Q: The target is a TrmB family transcriptional regulator, with this sequence: MTNNTTTNAETDTLVEEVVGTLRTFELTEYEAKCFVALTRLREGTAKEVSDVADVPRARIYDSMDALQDRGLVSVQESKPRRFRAVSPREAVDLLERECRSRLDRLGTALPRLGSPNRTTGAGEVWTMEGEAAVAERLATLVADADSEVLLAIAVDELLNDDLVDALADAVDRGVDVVIGSPSGSIRERLREAVPDADVVETWTWWDAHPIEAGAVTSVCMVDGDALLVSADAETELPGVRKHRAIWTDSAEAPVVGLMRPLLSTAIHG

The binder is a nanobody that starts as: QLQLVESGGGLVQAGGSMRLSCAASRNILNMHMGWHRQAPGKQRELVAKIFLIITSYADSVKGRFTISRDNTKNTVYLQMNSLKVEDTAVYYCAAAELFSPEIYWGQGTQVTVSS

Here is the predicted structure of the unmutated complex.
């Protein structure tokens, strides 16, 4: 059973950490300090909060009004008035709901912005960095497939559970899924997880090629139109792979036309 | 078929700079391009490579050499700065199509760094 009391130095460090985190949720410094002070006091008057939070008395009521408007503080009508913070659990739940609401509004609004004035032939190619971002984009491309997925994948870290699930779901939708890999372990995992996909051995020189060894980590083409190519952007840390990718959903992009026959040959033979 | 033609080699004093060019006979956008070198009596070694937005360098040239390309001219460059006598070698341009084990090589260009 934990029975340690937080020391003053540890408390000051924790207070600074909590205030900093709250500010990422758009509380001002004074608002965050007031809320933390009330959490420590359970409840208090404006004077008590001002003393504990080290917030000027002149700024207390504005800060408390803002916290009350967000539902983080309640007011008891007494003389003097007393303020009470919601529980830590309630505060986190409230902040989560606010973030979810903002994301829901973006989810509705962003698609409506569209690009109605874009003409064909733009051939736009986009870049991204990071293992998680690349894997998420691969899964998204596969999730949007209507007819065909061609995937060449050489490294385990890009074949996460989300991508495997997306491939299985594509097969369940009737999408023609063909996956090539130089890695026996990748092929074995895919045959087990996505038994109705066509899994083939290819790219067997991937790790030994004098020029490209280990450089390109995946290539995915969906419906002949959308393409992602990922590669290892060497880091300063030995043995650590830094993934970068290009992607496009425009069939007119020159890289799509050039890559299509290469990928088809690699998978079909 | 892909043909690669190197140019820009020659004699340079230690500490100097030189730029090599490799002109390709067709589009190189989807190709892995590289520079290798072979010093007398030594094995050919990779110096630098480029694919799409990714570059990589041998440790012995990091910070001194820069690989780049101009896709509109189907040309790859190797900018060599702070040259050392041990950089003396024949420099070869190389290309590989993705998913192919085959390598296309240029004829090589001599780089000689004098003290």
């Amino acid at each position: 059973m934990t029975n340690n009391t937080t020391t003053n130095a540890e408390t000051d460090t924790l207070v600074e950490e909590v205030v900093g985190t709250l500010r990422t949720f758009e509380l001002t410094e004074y608002e965050a300090k007031c809320f933390v002070a009330l959490t420590r006091l359970r409840e208090g008057t404006a004077k008590e909060v001002s003393d504990v939070a080290d917030v000027p008395r002149a700024r207390i009521y504005d800060s408390m009004d803002a916290l009350q408007d967000r539902g983080l503080v309640s007011v008891q009508e007494s003389k003097p008035r007393r303020f009470r913070a919601v529980s830590p659990r309630e505060a986190v739940d409230l902040l989560e709901r606010e973030c979810r609401s903002r994301l829901d509004r973006l989810g509705t609004a962003l698609p409506r912005l569209g690009s109605p004035n874009r003409t064909t032939g733009a051939g736009e190619v986009w870049t991204m960095e990071g293992e998680a971002a690349v894997a998420e984009r691969l899964a998204t491309l596969v999730a949007d497939a209507d007819s065909e997925v061609l995937l060449a994948i050489a490294v385990d870290e890009l074949l996460n559970d989300d991508l495997v699930d997306a491939l299985a779901d594509a097969v369940d939708r009737g999408v023609d899924v063909v996956i090539g890999s130089p890695s026996g372990s990748i092929r074995e995992r895919l045959r087990e997880a996505v038994p109705d996909a066509d899994v083939v051995e290819t790219w067997t020189w991937w790790d030994a090629h004098p020029i490209e060894a280990g450089a390109v980590t995946s290539v995915c083409m969906v419906d002949g139109d959308a393409l992602l190519v990922s590669a290892d952007a060497e880091t300063e840390l030995p043995g650590v792979r830094k993934h970068r990718a290009i992607w496009t959903d425009s069939a007119e992009a020159p890289v799509v036309g050039l890559m299509r026959p290469l990928l088809s040959t690699a998978i079909h033979g | 078929q892909l043909q690669l033609v190197e140019s820009g080699g020659g004699l340079v004093q230690a500490g100097g700079s030189m730029r090599l060019s490799c002109a390709a006979s067709r589009n190189i956008l989807n190709m892995h391009m590289g520079w290798h070198r072979q010093a007398p009596g030594k094995q050919r070694e990779l110096v630098a490579k480029i694919f799409l937005i990714i570059t990589s360098y041998a440790d012995s040239v990091k910070g001194r050499f820069t690989i780049s390309r101009d896709n509109t001219k189907n040309t790859v460059y190797l900018q060599m700065n702070s040259l050392k006598v041990e950089d003396t070698a024949v420099y070869y341009c190389a290309a590989a199509e993705l998913f192919s084990p085959e390598i296309y090589w240029g004829q090589g260009t001599q780089v000689t760094v004098s003290s």

Where do they meet?

A: On a largely hydrophobic surface. The binder's CDR1 loop lies against a target helix bearing Val255 and Leu258, while CDR2 covers strands carrying Val229 and Ile246. CDR3 reaches the target's Trp203 and Leu263 and the loop around Ile211. Numbering is sequential along each chain, with no antibody scheme. All the structures here are computed models, and the binding outcomes are predictions drawn from them, not measurements.

Q: Each round is compared with the baseline, the best design so far. Would a binder with leucine in place of Asn27 be preferred over the starting one?

A: No, neither is predicted to bind better. Asn27, in CDR1, only grazes the target's Leu258. Leucine rests against it, and the binder's Ile53 gains a backbone hydrogen bond to the target's Arg244, but these additions bring no evident benefit. Asn27 stays.

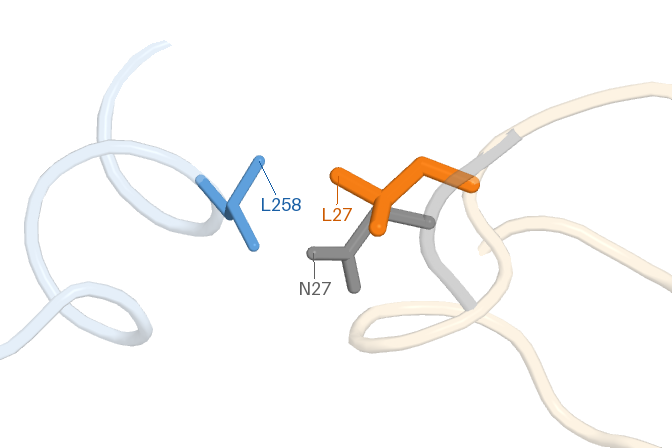
Leucine in place of Asn27 beside the target's Leu258, with the old side chain gray, the new one orange and the target blue. These views use one predicted model apiece and draw its polar contacts as dashes; the text follows the consensus of the predictions, so the two can differ.

Q: What would you expect from phenylalanine in place of Ile54?

A: Expect stronger binding, probably. Ile54, in CDR2, touches the target's Ala231 and Arg244. Phenylalanine keeps both and adds Val229, Ser230, Ala233 and Ala245, suggesting that a broad ring covers these strands more fully. Elsewhere in the binder, Lys49 and Ser56 gain hydrogen bonds, Ser100 loses one, and Phe51 leaves the target's Val229. Phe54 joins the baseline.

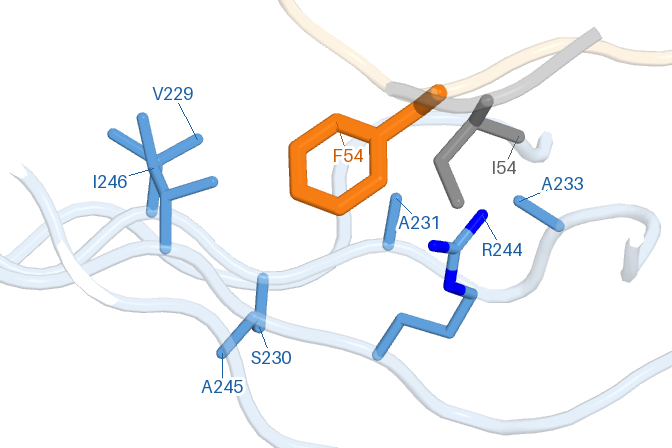
Phenylalanine in place of Ile54, with target residues including Val229, Ala231 and Arg244.

Q: Does proline in place of Thr55 reduce the binder's affinity?

A: No, predicted affinity stays about the same. Thr55, in CDR2, shares a backbone hydrogen bond with the target's Glu234. Proline, which has no amide hydrogen, lacks that bond and just brushes the target's Arg244. The bond appears dispensable, but with nothing gained, Thr55 remains.

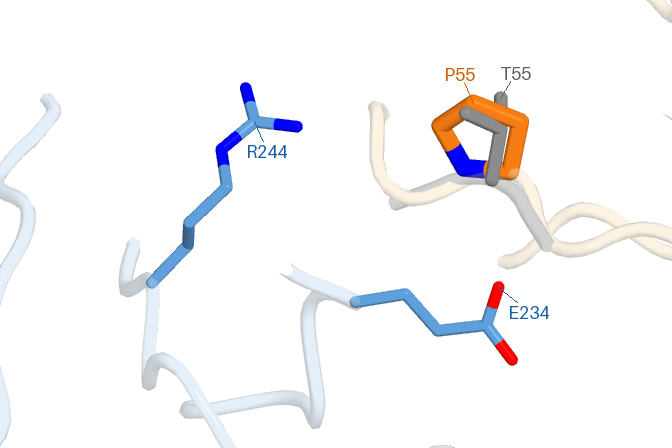
Proline in place of Thr55, near the target's Glu234 and Arg244.

Q: Would isoleucine in place of Leu52 hurt the binder's grip?

A: No, binding is expected to hold steady. Both isomers let this CDR2 position sit against the target's Val229 and Ile246, although isoleucine loses Val255. The shared hydrophobic contacts seem sufficient, and the baseline keeps Leu52.

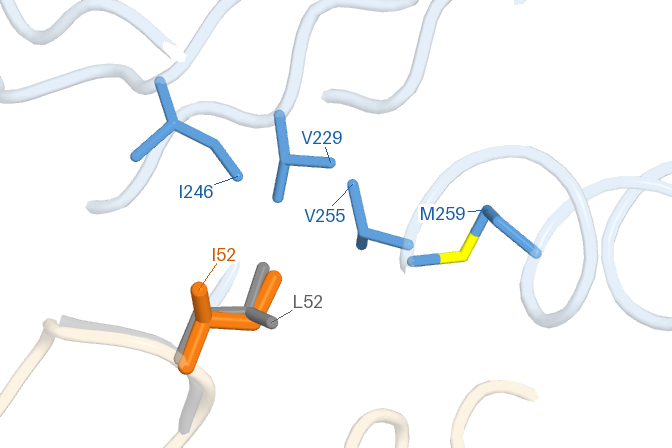
Isoleucine in place of Leu52, with the target's Val229, Ile246, Val255 and Met259.

Q: What's the binding outcome of isoleucine in place of Phe99?

A: A large predicted reduction. Phe99, in CDR3, occupies a hydrophobic pocket formed by the target's Ala152, Trp203, Val219, Leu262, Leu263 and Ala266. Isoleucine no longer reaches Ala152, Leu262 or Leu263, and the binder's Phe54 also loses some strand contacts. The smaller, branched side chain probably leaves the pocket underfilled. Phe99 stays.

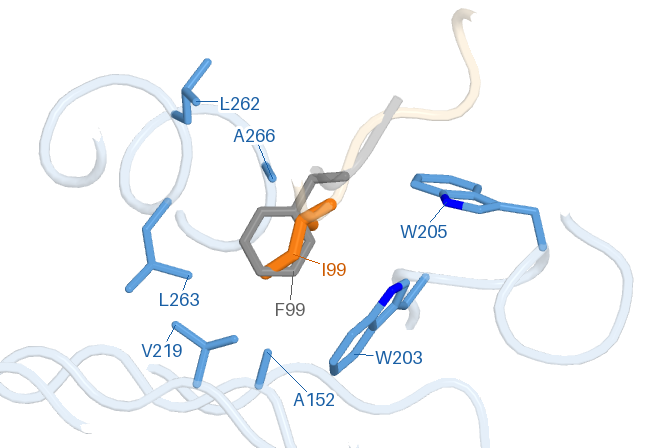
Isoleucine in place of Phe99, among target residues including Ala152, Trp203, Leu262 and Leu263.

Q: Would tryptophan in place of Phe99 be preferred over the baseline?

A: No, the baseline is predicted to bind far better and is retained. Tryptophan touches most of the same pocket, losing only the target's Leu262, so the contacts hardly explain so large a drop. Its bigger ring may fit awkwardly. Together with the isoleucine result, this suggests a pocket selective for size and shape.

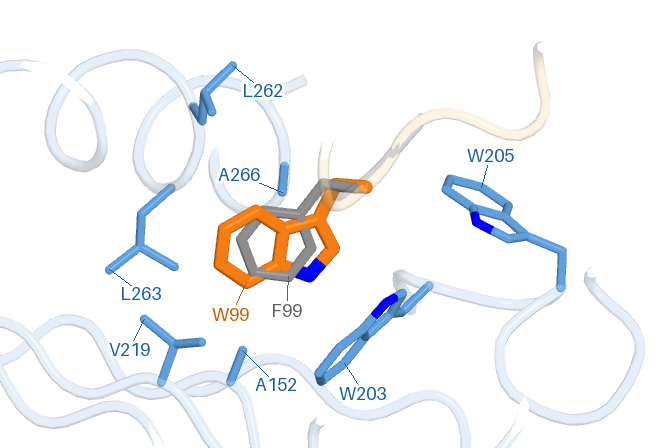
Tryptophan in place of Phe99, with target residues including Trp203, Val219 and Leu262.

Q: What would you expect with valine in place of Leu98?

A: Expect roughly unchanged binding. Leu98, in CDR3, lies against the target's Val216 and Met259. Valine keeps Met259 and trades Val216 for Leu262, so one hydrophobic contact may make up for another. The substitution is not carried forward.

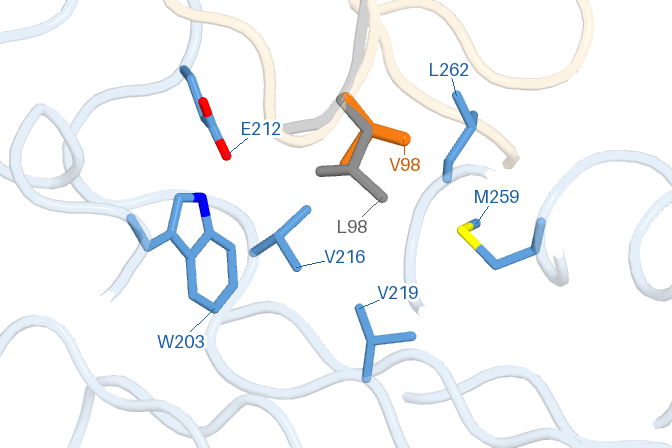
Valine in place of Leu98, near target residues including Val216, Met259 and Leu262.

Q: Does valine in place of Asn30 reduce affinity for the target?

A: No, it raises the predicted affinity. In the baseline, this CDR1 asparagine contacts only the target's Leu262. Valine also meets Val255, Leu258 and Met259, and this oily helical face probably suits it better than a polar amide. Nearby, the binder's Leu29 gains contact with the target's Val255, and the binder's His32 forms a hydrogen bond to the target's Glu212. Val30 joins Phe54 in the baseline.

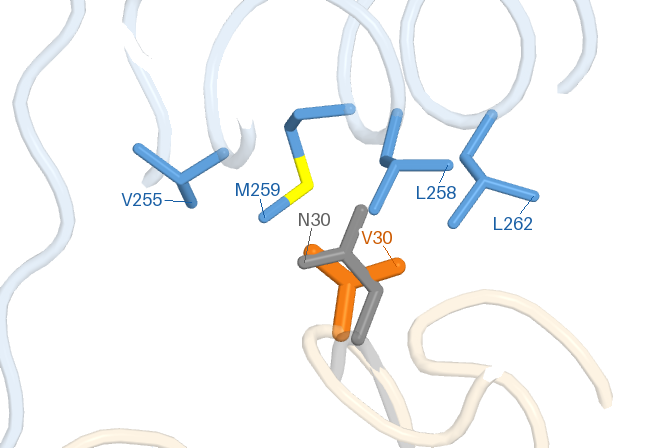
Valine in place of Asn30, with the target's Val255, Leu258, Met259 and Leu262.

Q: Would proline in place of Asn27 weaken the binder's hold?

A: No, modelled binding holds steady. Asparagine's glancing touch on the target's Leu258 gives way to no consistent contact at all. Since leucine also makes little difference here, the position looks peripheral. Asn27 remains.

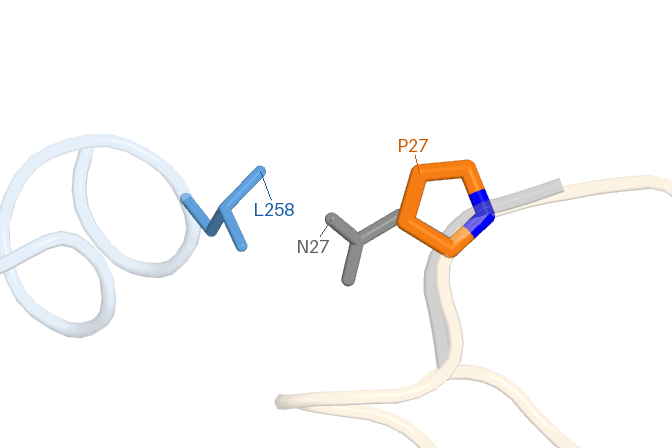
Proline in place of Asn27, shown with the target's Leu258.

Q: What's the outcome of isoleucine in place of Val30?

A: No meaningful shift is predicted. Isoleucine retains the target's Leu258, Met259 and Leu262 but loses Val255. The helix seems to accept either branched hydrophobic side chain, with no reward for the extra carbon. Val30 stays.

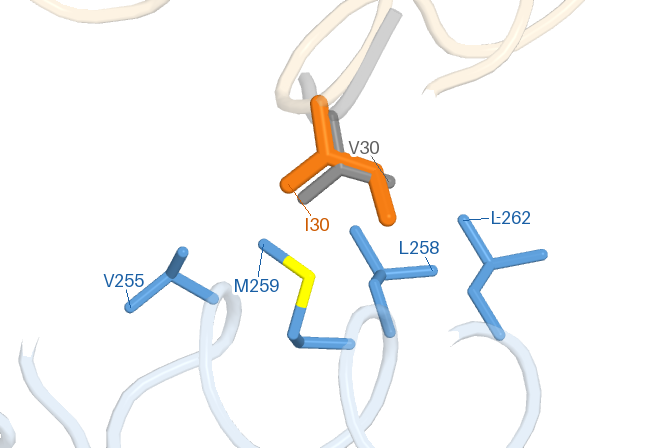
Isoleucine in place of Val30, beside the target's Val255, Leu258, Met259 and Leu262.

Q: With Val30 now present, would isoleucine in place of Leu52 be preferred over the baseline?

A: No, again neither is predicted to bind better. In this round both side chains contact the same target residues, Val229 and Ile246, which supports their being interchangeable here. Leu52 is kept.

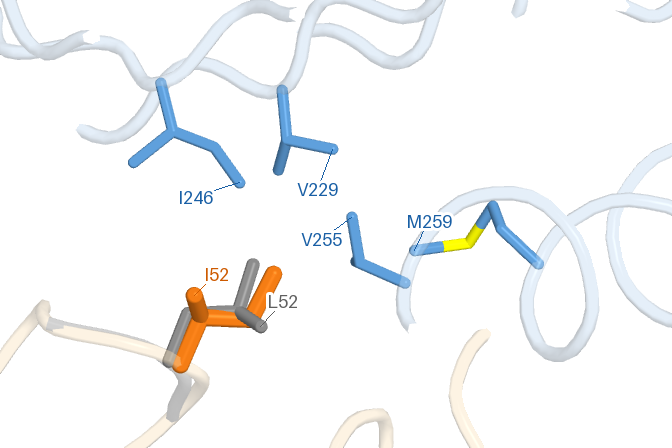
Isoleucine in place of Leu52, near the target's Val229, Ile246, Val255 and Met259.

Q: What would you expect from tryptophan in place of Lys49?

A: Expect about the same binding. Lys49, in CDR2, leans on the target's Ile211 and donates hydrogen bonds to the backbone of Ile211 and Glu212. Tryptophan gives up those bonds but spreads over the target's Ile211, Glu212, Ala215 and Val216. Meanwhile the binder's His36 gains a hydrogen bond to that loop as His32 loses one. The gains and losses plausibly cancel, and Lys49 stays.

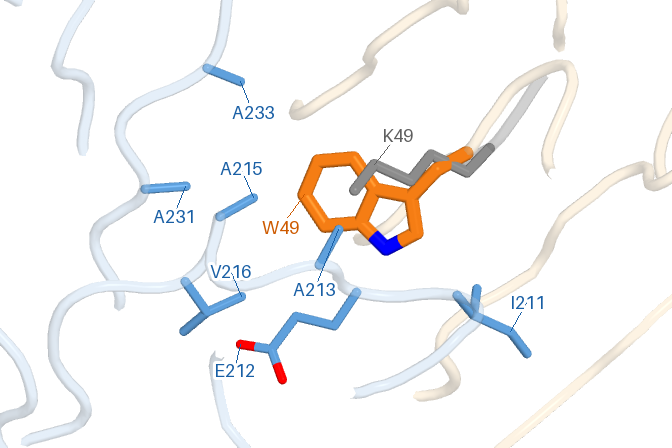
Tryptophan in place of Lys49, with target residues including Ile211, Glu212, Ala215 and Val216.

Q: Does aspartate in place of Leu98 reduce the binder's affinity?

A: Yes, it lowers the predicted affinity. Like leucine, aspartate touches the target's Met259, but it brings a negative charge close to the target's Glu212. The binder's Val30 also loses contact with Leu262 on the helix. Charge repulsion and the cost of partly burying a carboxylate are likely causes, consistent with neutral valine being tolerated. Leu98 remains.

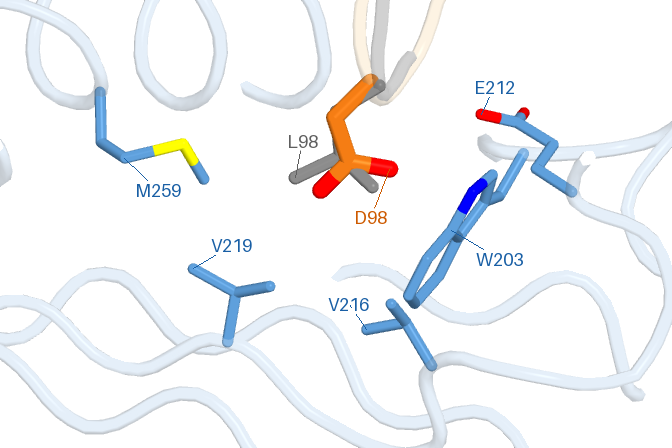
Aspartate in place of Leu98, near target residues including Glu212 and Met259.

Q: Would asparagine in place of Glu102 hurt the binder's grip?

A: No, binding is expected to stay level. Either residue at this CDR3 position only skims the target's His209, so the charge probably contributes little. The baseline keeps Glu102.

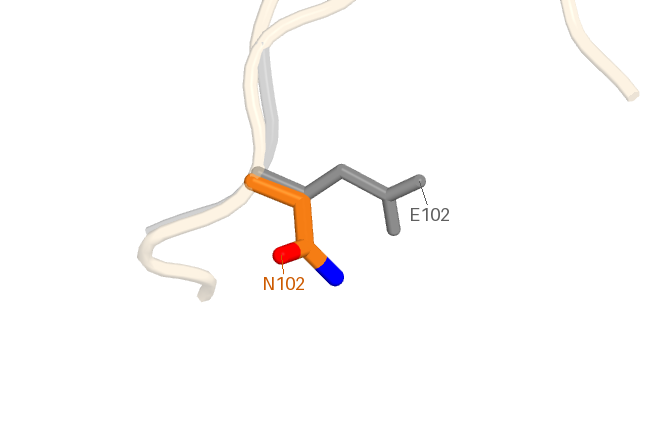
Asparagine in place of Glu102, with no target residue near enough to be drawn.

Q: What's the binding outcome of leucine in place of Ala95?

A: No appreciable change in the prediction. Ala95, in CDR3, is at the limit of contact with the target's Ile211, and so is leucine. The added bulk apparently finds nothing more to engage, and Ala95 stays.

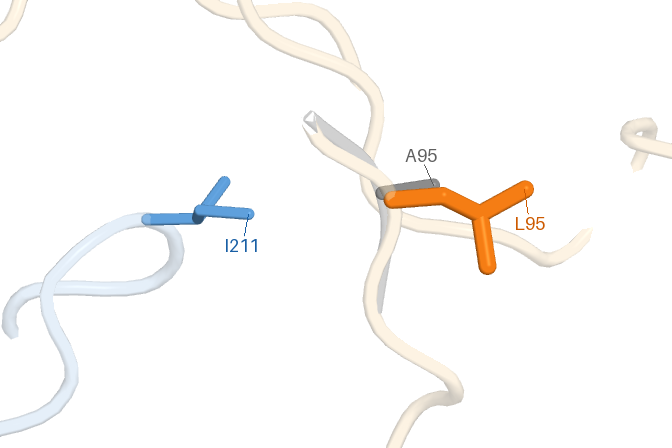
Leucine in place of Ala95, shown with the target's Ile211.

Q: Would proline in place of His32 be preferred for engaging the target?

A: No, the predictions favor neither version. His32, in CDR1, rests on the target's Ile211 and Glu212 and forms a hydrogen bond with the latter. Proline still touches Glu212 but loses the rest. The contacts do not explain why this costs so little, though water may compete for that bond. His32 is retained.

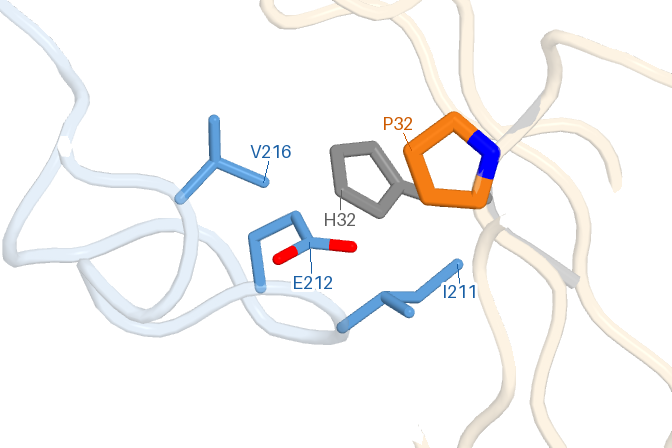
Proline in place of His32, with the target's Ile211, Glu212 and Val216.

Q: Which design comes out best overall?

A: The one with phenylalanine in place of Ile54 and valine in place of Asn30. It is predicted to bind far better than the start, and its interface is modelled with confidence. Its sequence is: QLQLVESGGGLVQAGGSMRLSCAASRNILVMHMGWHRQAPGKQRELVAKIFLIFTSYADSVKGRFTISRDNTKNTVYLQMNSLKVEDTAVYYCAAAELFSPEIYWGQGTQVTVSS

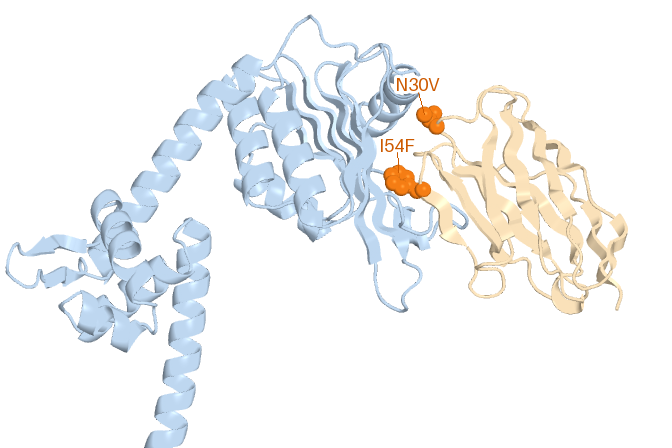
The whole final complex, with the target pale blue, the binder pale orange, and the binder's Val30 and Phe54 side chains as orange spheres.

Q: So what does this target want from a binder?

A: The predictions favor hydrophobic side chains shaped to each patch. At binder position 99, that means phenylalanine for the pocket around the target's Trp203 and Leu263. Position 54 does better with phenylalanine's broad ring than with isoleucine across the strands, and position 30 favors valine or isoleucine against the helix. In support, position 52 accepts leucine or isoleucine, and position 98 leucine or valine.

Individual hydrogen bonds seem less decisive, since those made by the binder's His32, Lys49 and Thr55 can each be lost or traded with little predicted effect. The substitutions at the peripheral positions 27, 95 and 102 offer no computed gain. What the predictions warn against is shrinking or enlarging Phe99, as isoleucine and tryptophan do, and putting a negative charge at position 98, beside the target's Glu212.